# Mutating a nanobody against a Pandoraea terrae antitoxin protein

The target is the antitoxin Xre/MbcA/ParS-like toxin-binding domain-containing protein from Pandoraea terrae.

Target sequence, possibly a single domain: MGANNRALTTKQPERISGLSGLIRQVQTMIEHSGNPDKFNAAQWVDQWIETPNPALGGIRPSALMDTVAGQALVSSVLSKMLSGAYA

Starting nanobody, numbered sequentially: QVQLQESGGGLVQAGGSLRLSCAASGRASLLMTMGWFRQAPGKEREFVAAVDPSGGSTYYADSVKGRFTISRDNAKNTVFLQMNSLKPEDTAVYYCAGGLPLPLSSDEESYDYWGKGTQVTVSS

The predicted pose of the binder on its target:
């Protein structure tokens, strides 16, 4: 069970873990804003990561999610975007 | 509780320009698609333009493409509509709107928050 199992185990869990972290960031922000009934954080993140982002020079965040370093950069961009919510 | 306040409307001659601003308050506005709609007297409110939360994607009504530009400055939580080459047909009350779902939408039912509007009048 070589490449198929190794590929799923090695890359998919890390990417899933990175996406879950982004979803949690957004969910935490919206829970403090009072709009939970209408909001789907996972759907929001799925769309946000596919949208060209000026903070990334026009690159889509999804293009950086294959590496731990890219995930950290994307998380930082999202965190800066959301940072005014808790001033 | 998101609040939206438009400014920058006024009277302008045909061919002129105006820049509208929409100041947003409330944390949820940072997650919203933001848009502009307009309503001329006796007509239904119609879509003008929208921009995604990051500012990276925009969508325009065919009637304003090439003349109007929507943008946002998330550090100031402000949305802009730059209107160039104005025509008498652009005369309307312009409304800022915000909503959550993310795909850019021309449907006003997708927008939950609305400003009070600012009047734009374009004279011949």

All structures and outcomes here are computed predictions, so real binding may differ.

## 1. S54N

S54N in CDR2 is predicted to be harmless, with no gain, so the starting design remains the parent. Serine only grazes target W48, T51, P52, N53 and P54. Asparagine does the same and also brushes target M81, apparently too lightly to matter.

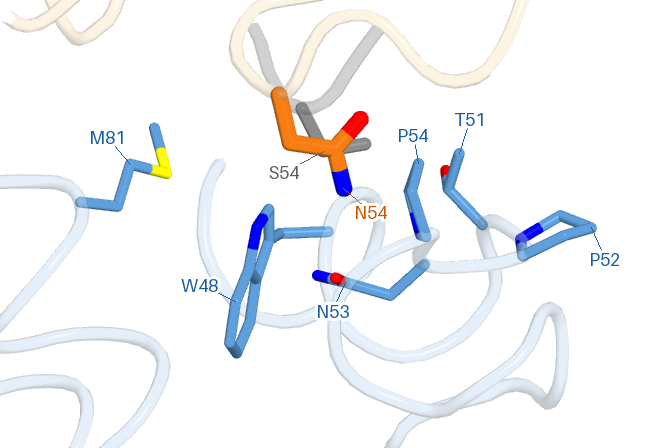
S54N, with the old side chain gray, the new one orange, and target residues including W48, N53 and M81 blue. Only one of the repeated predictions is pictured each time, with dashes for its possible hydrogen bonds; a bond that most other predictions lack is treated as absent in the text.

## 2. P103Y

The CDR3 variant P103Y scores below the parent and is dropped. Proline makes only glancing contact with target Q47, yet with tyrosine the nanobody cannot be placed reliably. The loop may need proline's rigidity or lack room for an aromatic ring.

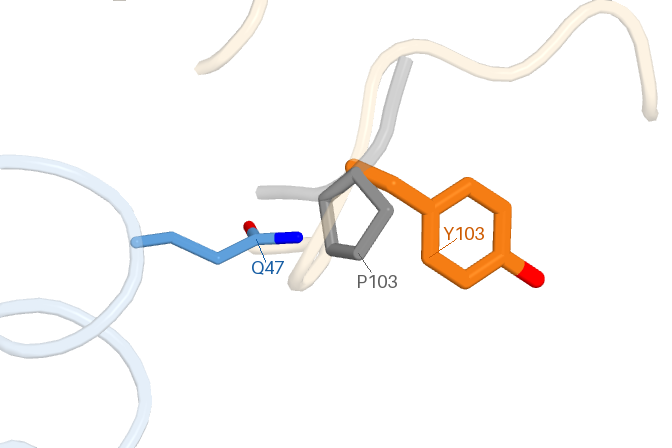
P103Y beside target Q47.

## 3. P101N

P101N, also in CDR3, is predicted to be advantageous and is carried forward. Neither residue has a consistent contact with the target, but the neighbouring binder L100 now rests against target P36. Replacing proline may let the backbone settle so that this leucine fits better.

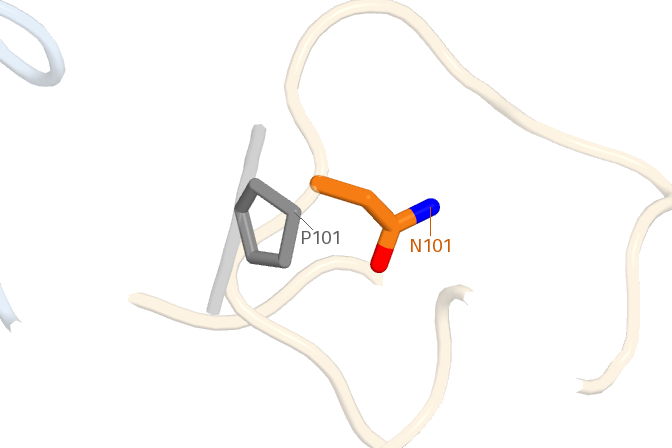
P101N, with no target residue near enough to draw.

## 4. S54I and G56A

Together, S54I and G56A are predicted to be harmful, and neither is kept. In the current parent, binder S54 makes a backbone hydrogen bond to target Y86. Isoleucine trades it for packing against target W48 and T51, while binder D52 loses its own contact with that threonine.

Alanine also gives up glycine's faint contact with target P52 and P54. The new hydrophobic packing seems not to cover these losses, though either mutation could be responsible.

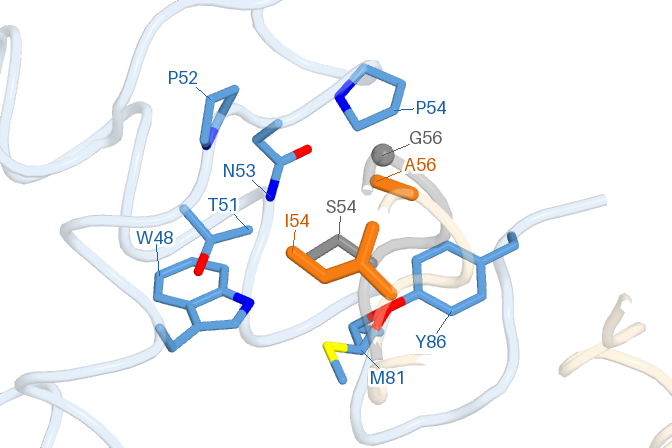
S54I and G56A near target W48, T51, P52, P54 and Y86.

## 5. E108P

E108P is predicted to be tolerated, and the parent stays unchanged. Neither glutamate nor proline engages the target steadily from this part of CDR3, which may be why removing a charge and restricting the backbone has so little effect.

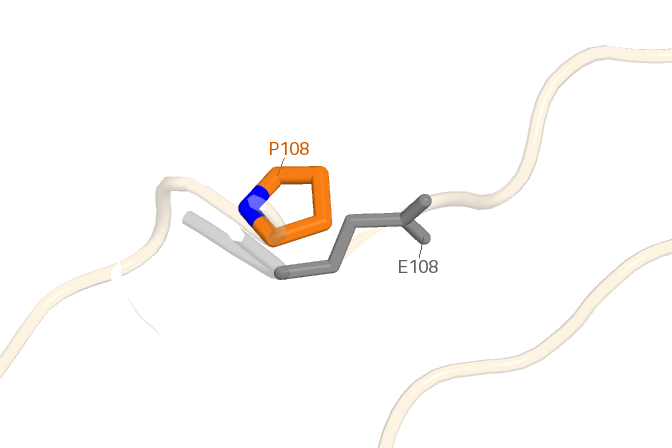
E108P, with no target residue within drawing range.

## 6. S54T and L100I

Combining S54T with L100I gives a variant that scores below the parent and is set aside. Threonine loses the backbone hydrogen bond to target Y86 and only skims W48, N53 and P54. In CDR3, isoleucine keeps target F39 but no longer reaches P36.

Both new side chains branch next to the backbone, which could fit these loops poorly, but their effects cannot be separated.

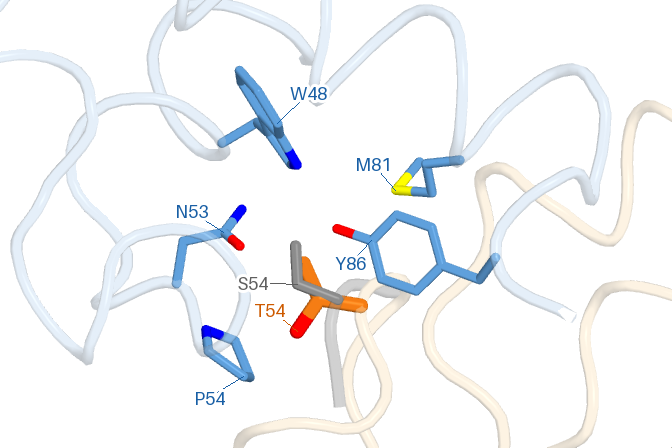
S54T with target W48, N53, P54, M81 and Y86.

## 7. S54D

S54D is predicted to be severely damaging and is discarded. The parent's arrangement, with its hydrogen bond to target Y86, gives way to no dependable pose. One plausible cause is the cost of stripping water from a carboxylate beside target W48 and M81.

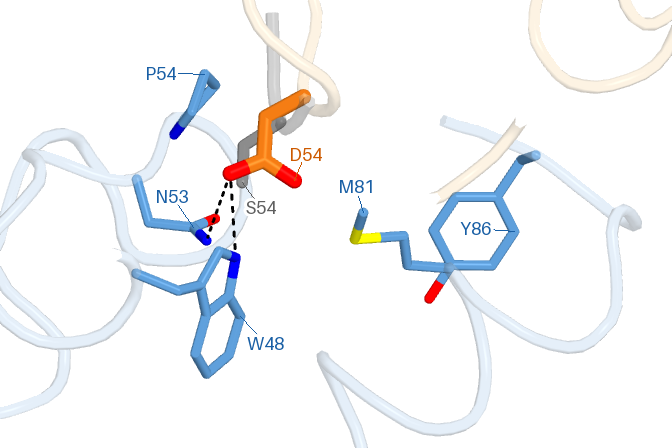
S54D among target W48, N53, P54, M81 and Y86.

## 8. S54Y and Y113L

The pair S54Y and Y113L scores below the parent, which is retained. Tyrosine at binder position 54 lies against target W44, Q47, W48 and T51, but the bond to target Y86 disappears. In CDR3, the new leucine loses the old tyrosine's light touch on target P36.

Binder D52 also parts from target T51, and binder L100 from target P36. A large ring can apparently find new surface without improving the interface as a whole.

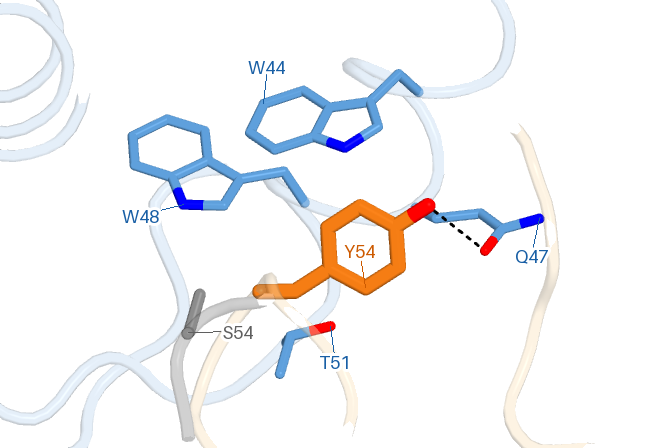
S54Y near target W44, Q47, W48 and T51, with the old binder overlaid on the new pose.

## 9. S54R

With S54R, the design scores far below the parent, so serine stays. No trustworthy pose emerges to replace the one bonded to target Y86. Since aspartate also fares badly, this partly hydrophobic site may disfavor either charge, and arginine adds bulk as well.

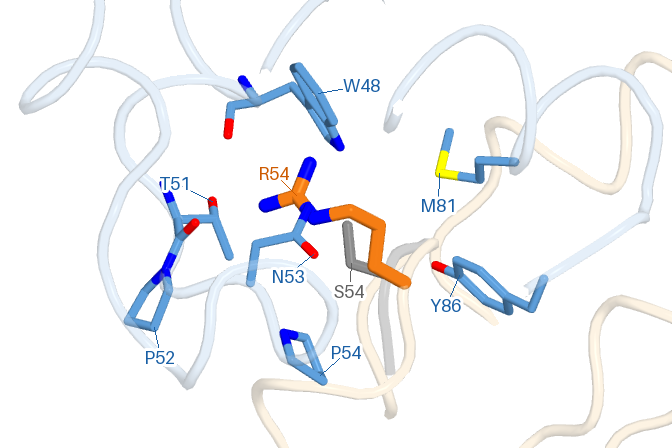
S54R overlaid on the parent's pose, near target W48, N53, M81 and Y86.

## 10. L30I and L31F

In CDR1, L30I and L31F are jointly predicted to be harmless, though they are not adopted. Like leucine, phenylalanine at 31 nestles against target V26, M29, I30, F39, W44 and L82 and makes a backbone hydrogen bond to W44. This hydrophobic patch seems to accept either side chain.

Isoleucine at binder position 30 keeps target L82 but loses M29. Binder N101 gains packing with target N40 and Q43, while binder R27 loses its hydrogen bond to the target L82 backbone and binder D52 leaves target T51. These changes may roughly cancel.

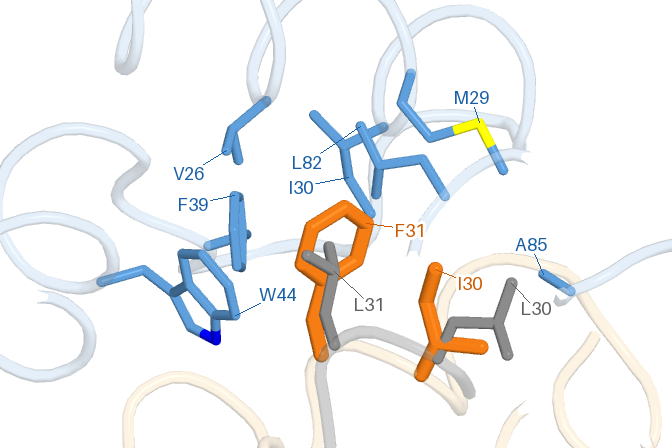
L30I and L31F with target V26, M29, I30, F39, W44 and L82.

## 11. P53F and G56F

Introducing P53F and G56F into CDR2 is predicted to be damaging, and the parent stands. Binder position 53 moves from target W44 to W48, T51 and M81, while binder F56 firms up a formerly faint contact with target P52.

The whole pose shifts. Binder R27 meets target S33, and binder S29 packs against target M81 and hydrogen bonds to its backbone. However, binder L31 loses target V26, M29 and I30, suggesting that the added bulk pulls CDR1 partly off its hydrophobic patch.

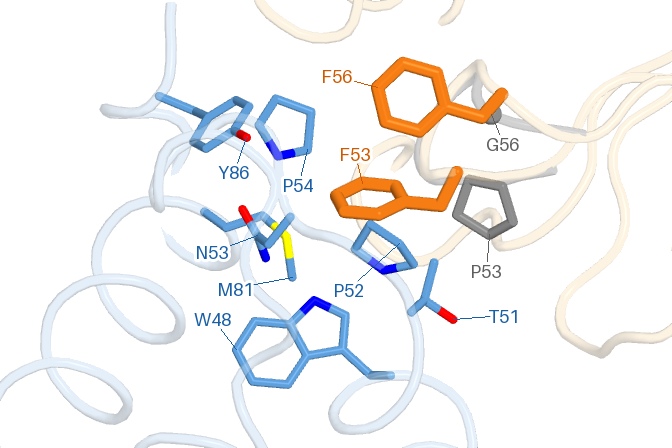
P53F and G56F near target W48, T51, P52 and M81, with the old binder overlaid on the new pose.

## 12. L31Y

L31Y is predicted to be very harmful and is rejected. Leucine sits among target V26, M29, I30, F39, W44 and L82, whereas the tyrosine variant has no reliable placement. Phenylalanine is tolerated here alongside L30I, so the likely problem is the extra hydroxyl, which may lack room or a hydrogen-bonding partner.

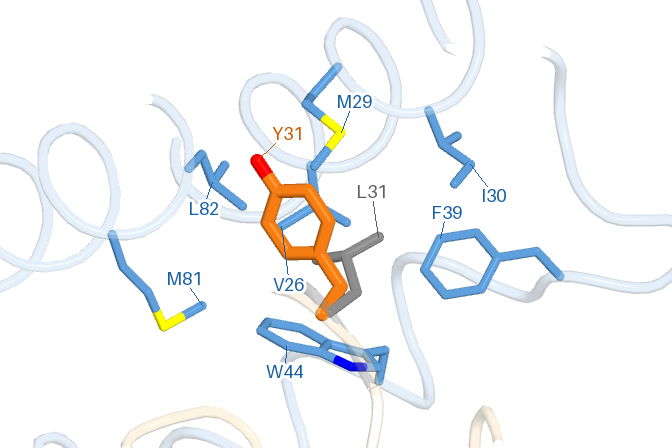
L31Y overlaid on the parent's pose, among target V26, M29, I30, F39, W44 and L82.

## 13. L100F and L102V

L100F with L102V scores above the parent and replaces it. Phenylalanine keeps leucine's partners, target P36 and F39, while the shorter valine loses steady packing with target W44 and Q47.

Aromatic rings often stack well against proline and phenylalanine, so binder F100 may suit this spot. Neither mutation is tested alone, however, so the credit belongs to the pair.

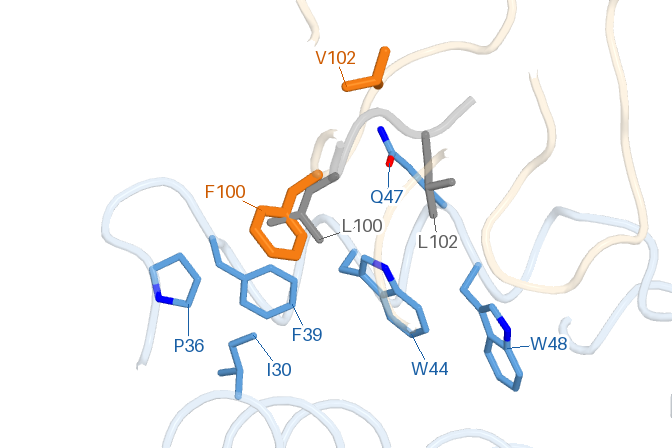
L100F and L102V with target P36, F39, W44 and Q47.

## 14. A28I

A28I in CDR1 scores about level with the parent and is not kept. Alanine lightly touches target M29, I30 and S33, and isoleucine packs more fully against the latter two. Meanwhile, binder L30 loses target M29 and binder L31 loses target V26, so the packing seems merely to be redistributed.

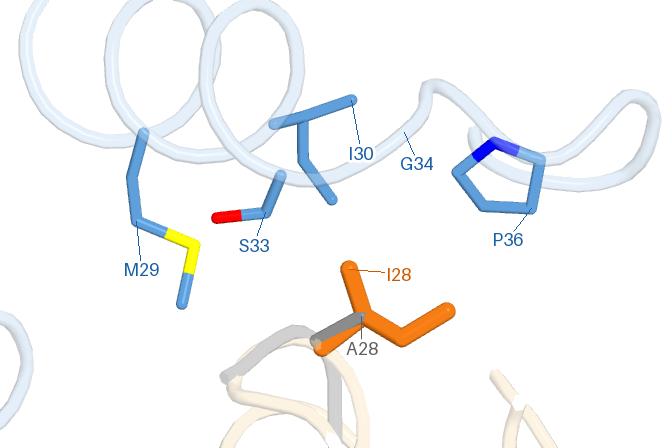
A28I beside target M29, I30 and S33.

## 15. N101G

N101G is predicted to be harmful, so asparagine stays. Glycine gains a backbone hydrogen bond to target Q47 where asparagine has no lasting contact, so the contacts do not explain the result. Perhaps the loop is too flexible with glycine and too constrained with the original proline.

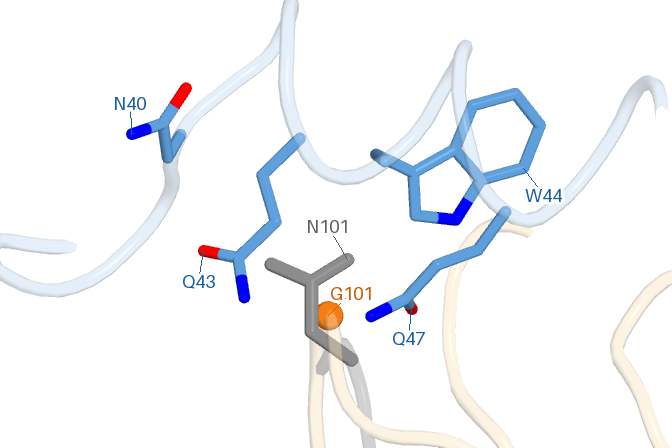
N101G near target N40, Q43, W44 and Q47.

## 16. G99S

G99S is predicted to be helpful, and this variant becomes the parent. Neither glycine nor serine contacts the target consistently. Further along CDR3, binder V102 gains a backbone hydrogen bond to target Q47 and packing against W48, although binder L31 loses target V26. Serine may act indirectly by steadying a loop shape that presents the valine well.

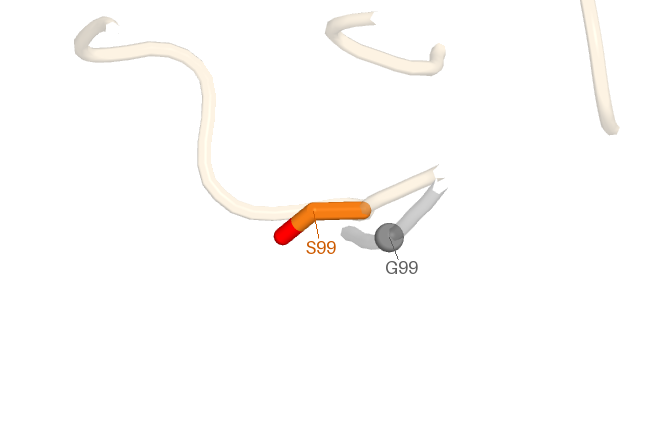
G99S, with no target residue close enough to show.

## 17. S54R

On this parent, S54R is predicted to be damaging and is not retained. Serine now hydrogen bonds to target W48 and N53, whereas arginine only brushes target M81.

Binder P53 trades target W44 for M81, and binder D52 loses target T51. A new hydrogen bond from binder N101 to target Q47 apparently cannot offset the disruption of CDR2.

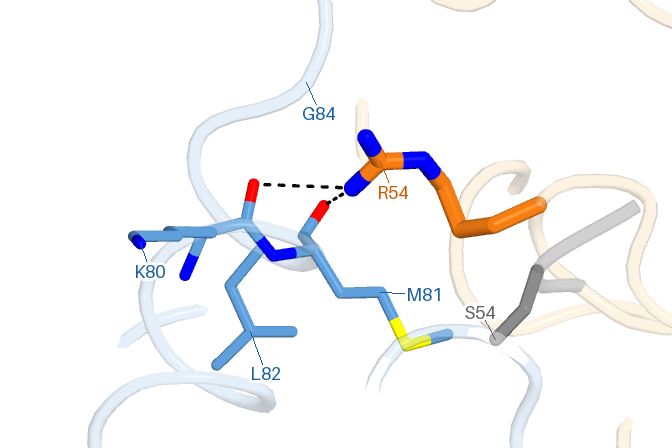
S54R near target K80, M81, L82 and G84, with the old binder overlaid on the new pose.

## The final design and what the target favors

The best design is variant 16, carrying G99S, L100F, P101N and L102V. It scores far above the start, and its predicted interface is moderately confident.

Final sequence: QVQLQESGGGLVQAGGSLRLSCAASGRASLLMTMGWFRQAPGKEREFVAAVDPSGGSTYYADSVKGRFTISRDNAKNTVFLQMNSLKPEDTAVYYCAGSFNVPLSSDEESYDYWGKGTQVTVSS

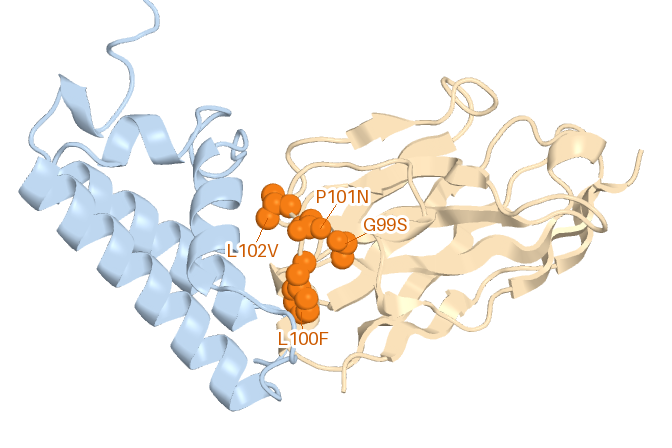
The final complex, with the target pale blue, the binder pale orange and the mutated side chains as orange spheres.

In CDR1, the predictions favor a nonpolar side chain at position 31, leucine or possibly phenylalanine, against target I30, F39, W44 and L82. Beside it, binder L30 covers target M29 and binder R27 hydrogen bonds to the target L82 backbone.

In CDR2, they favor compact residues: binder D52 against target T51, binder P53 against target W44, and a small, neutral, polar side chain at 54. Serine there bonds to target W48 and N53, and asparagine is tolerated in the starting design.

In CDR3, they favor binder F100 against target P36 and F39, paired with binder V102 against target W44, Q47 and W48. Binder P103 adds packing with target Q47, while binder S99 and N101 probably help by shaping the loop.

The predictions argue against charge at binder position 54, tyrosine at 31 or 103, glycine at 101, and phenylalanines at 53 and 56 together. Isoleucine, threonine and tyrosine at 54 also look unpromising, although each appears only alongside a second mutation.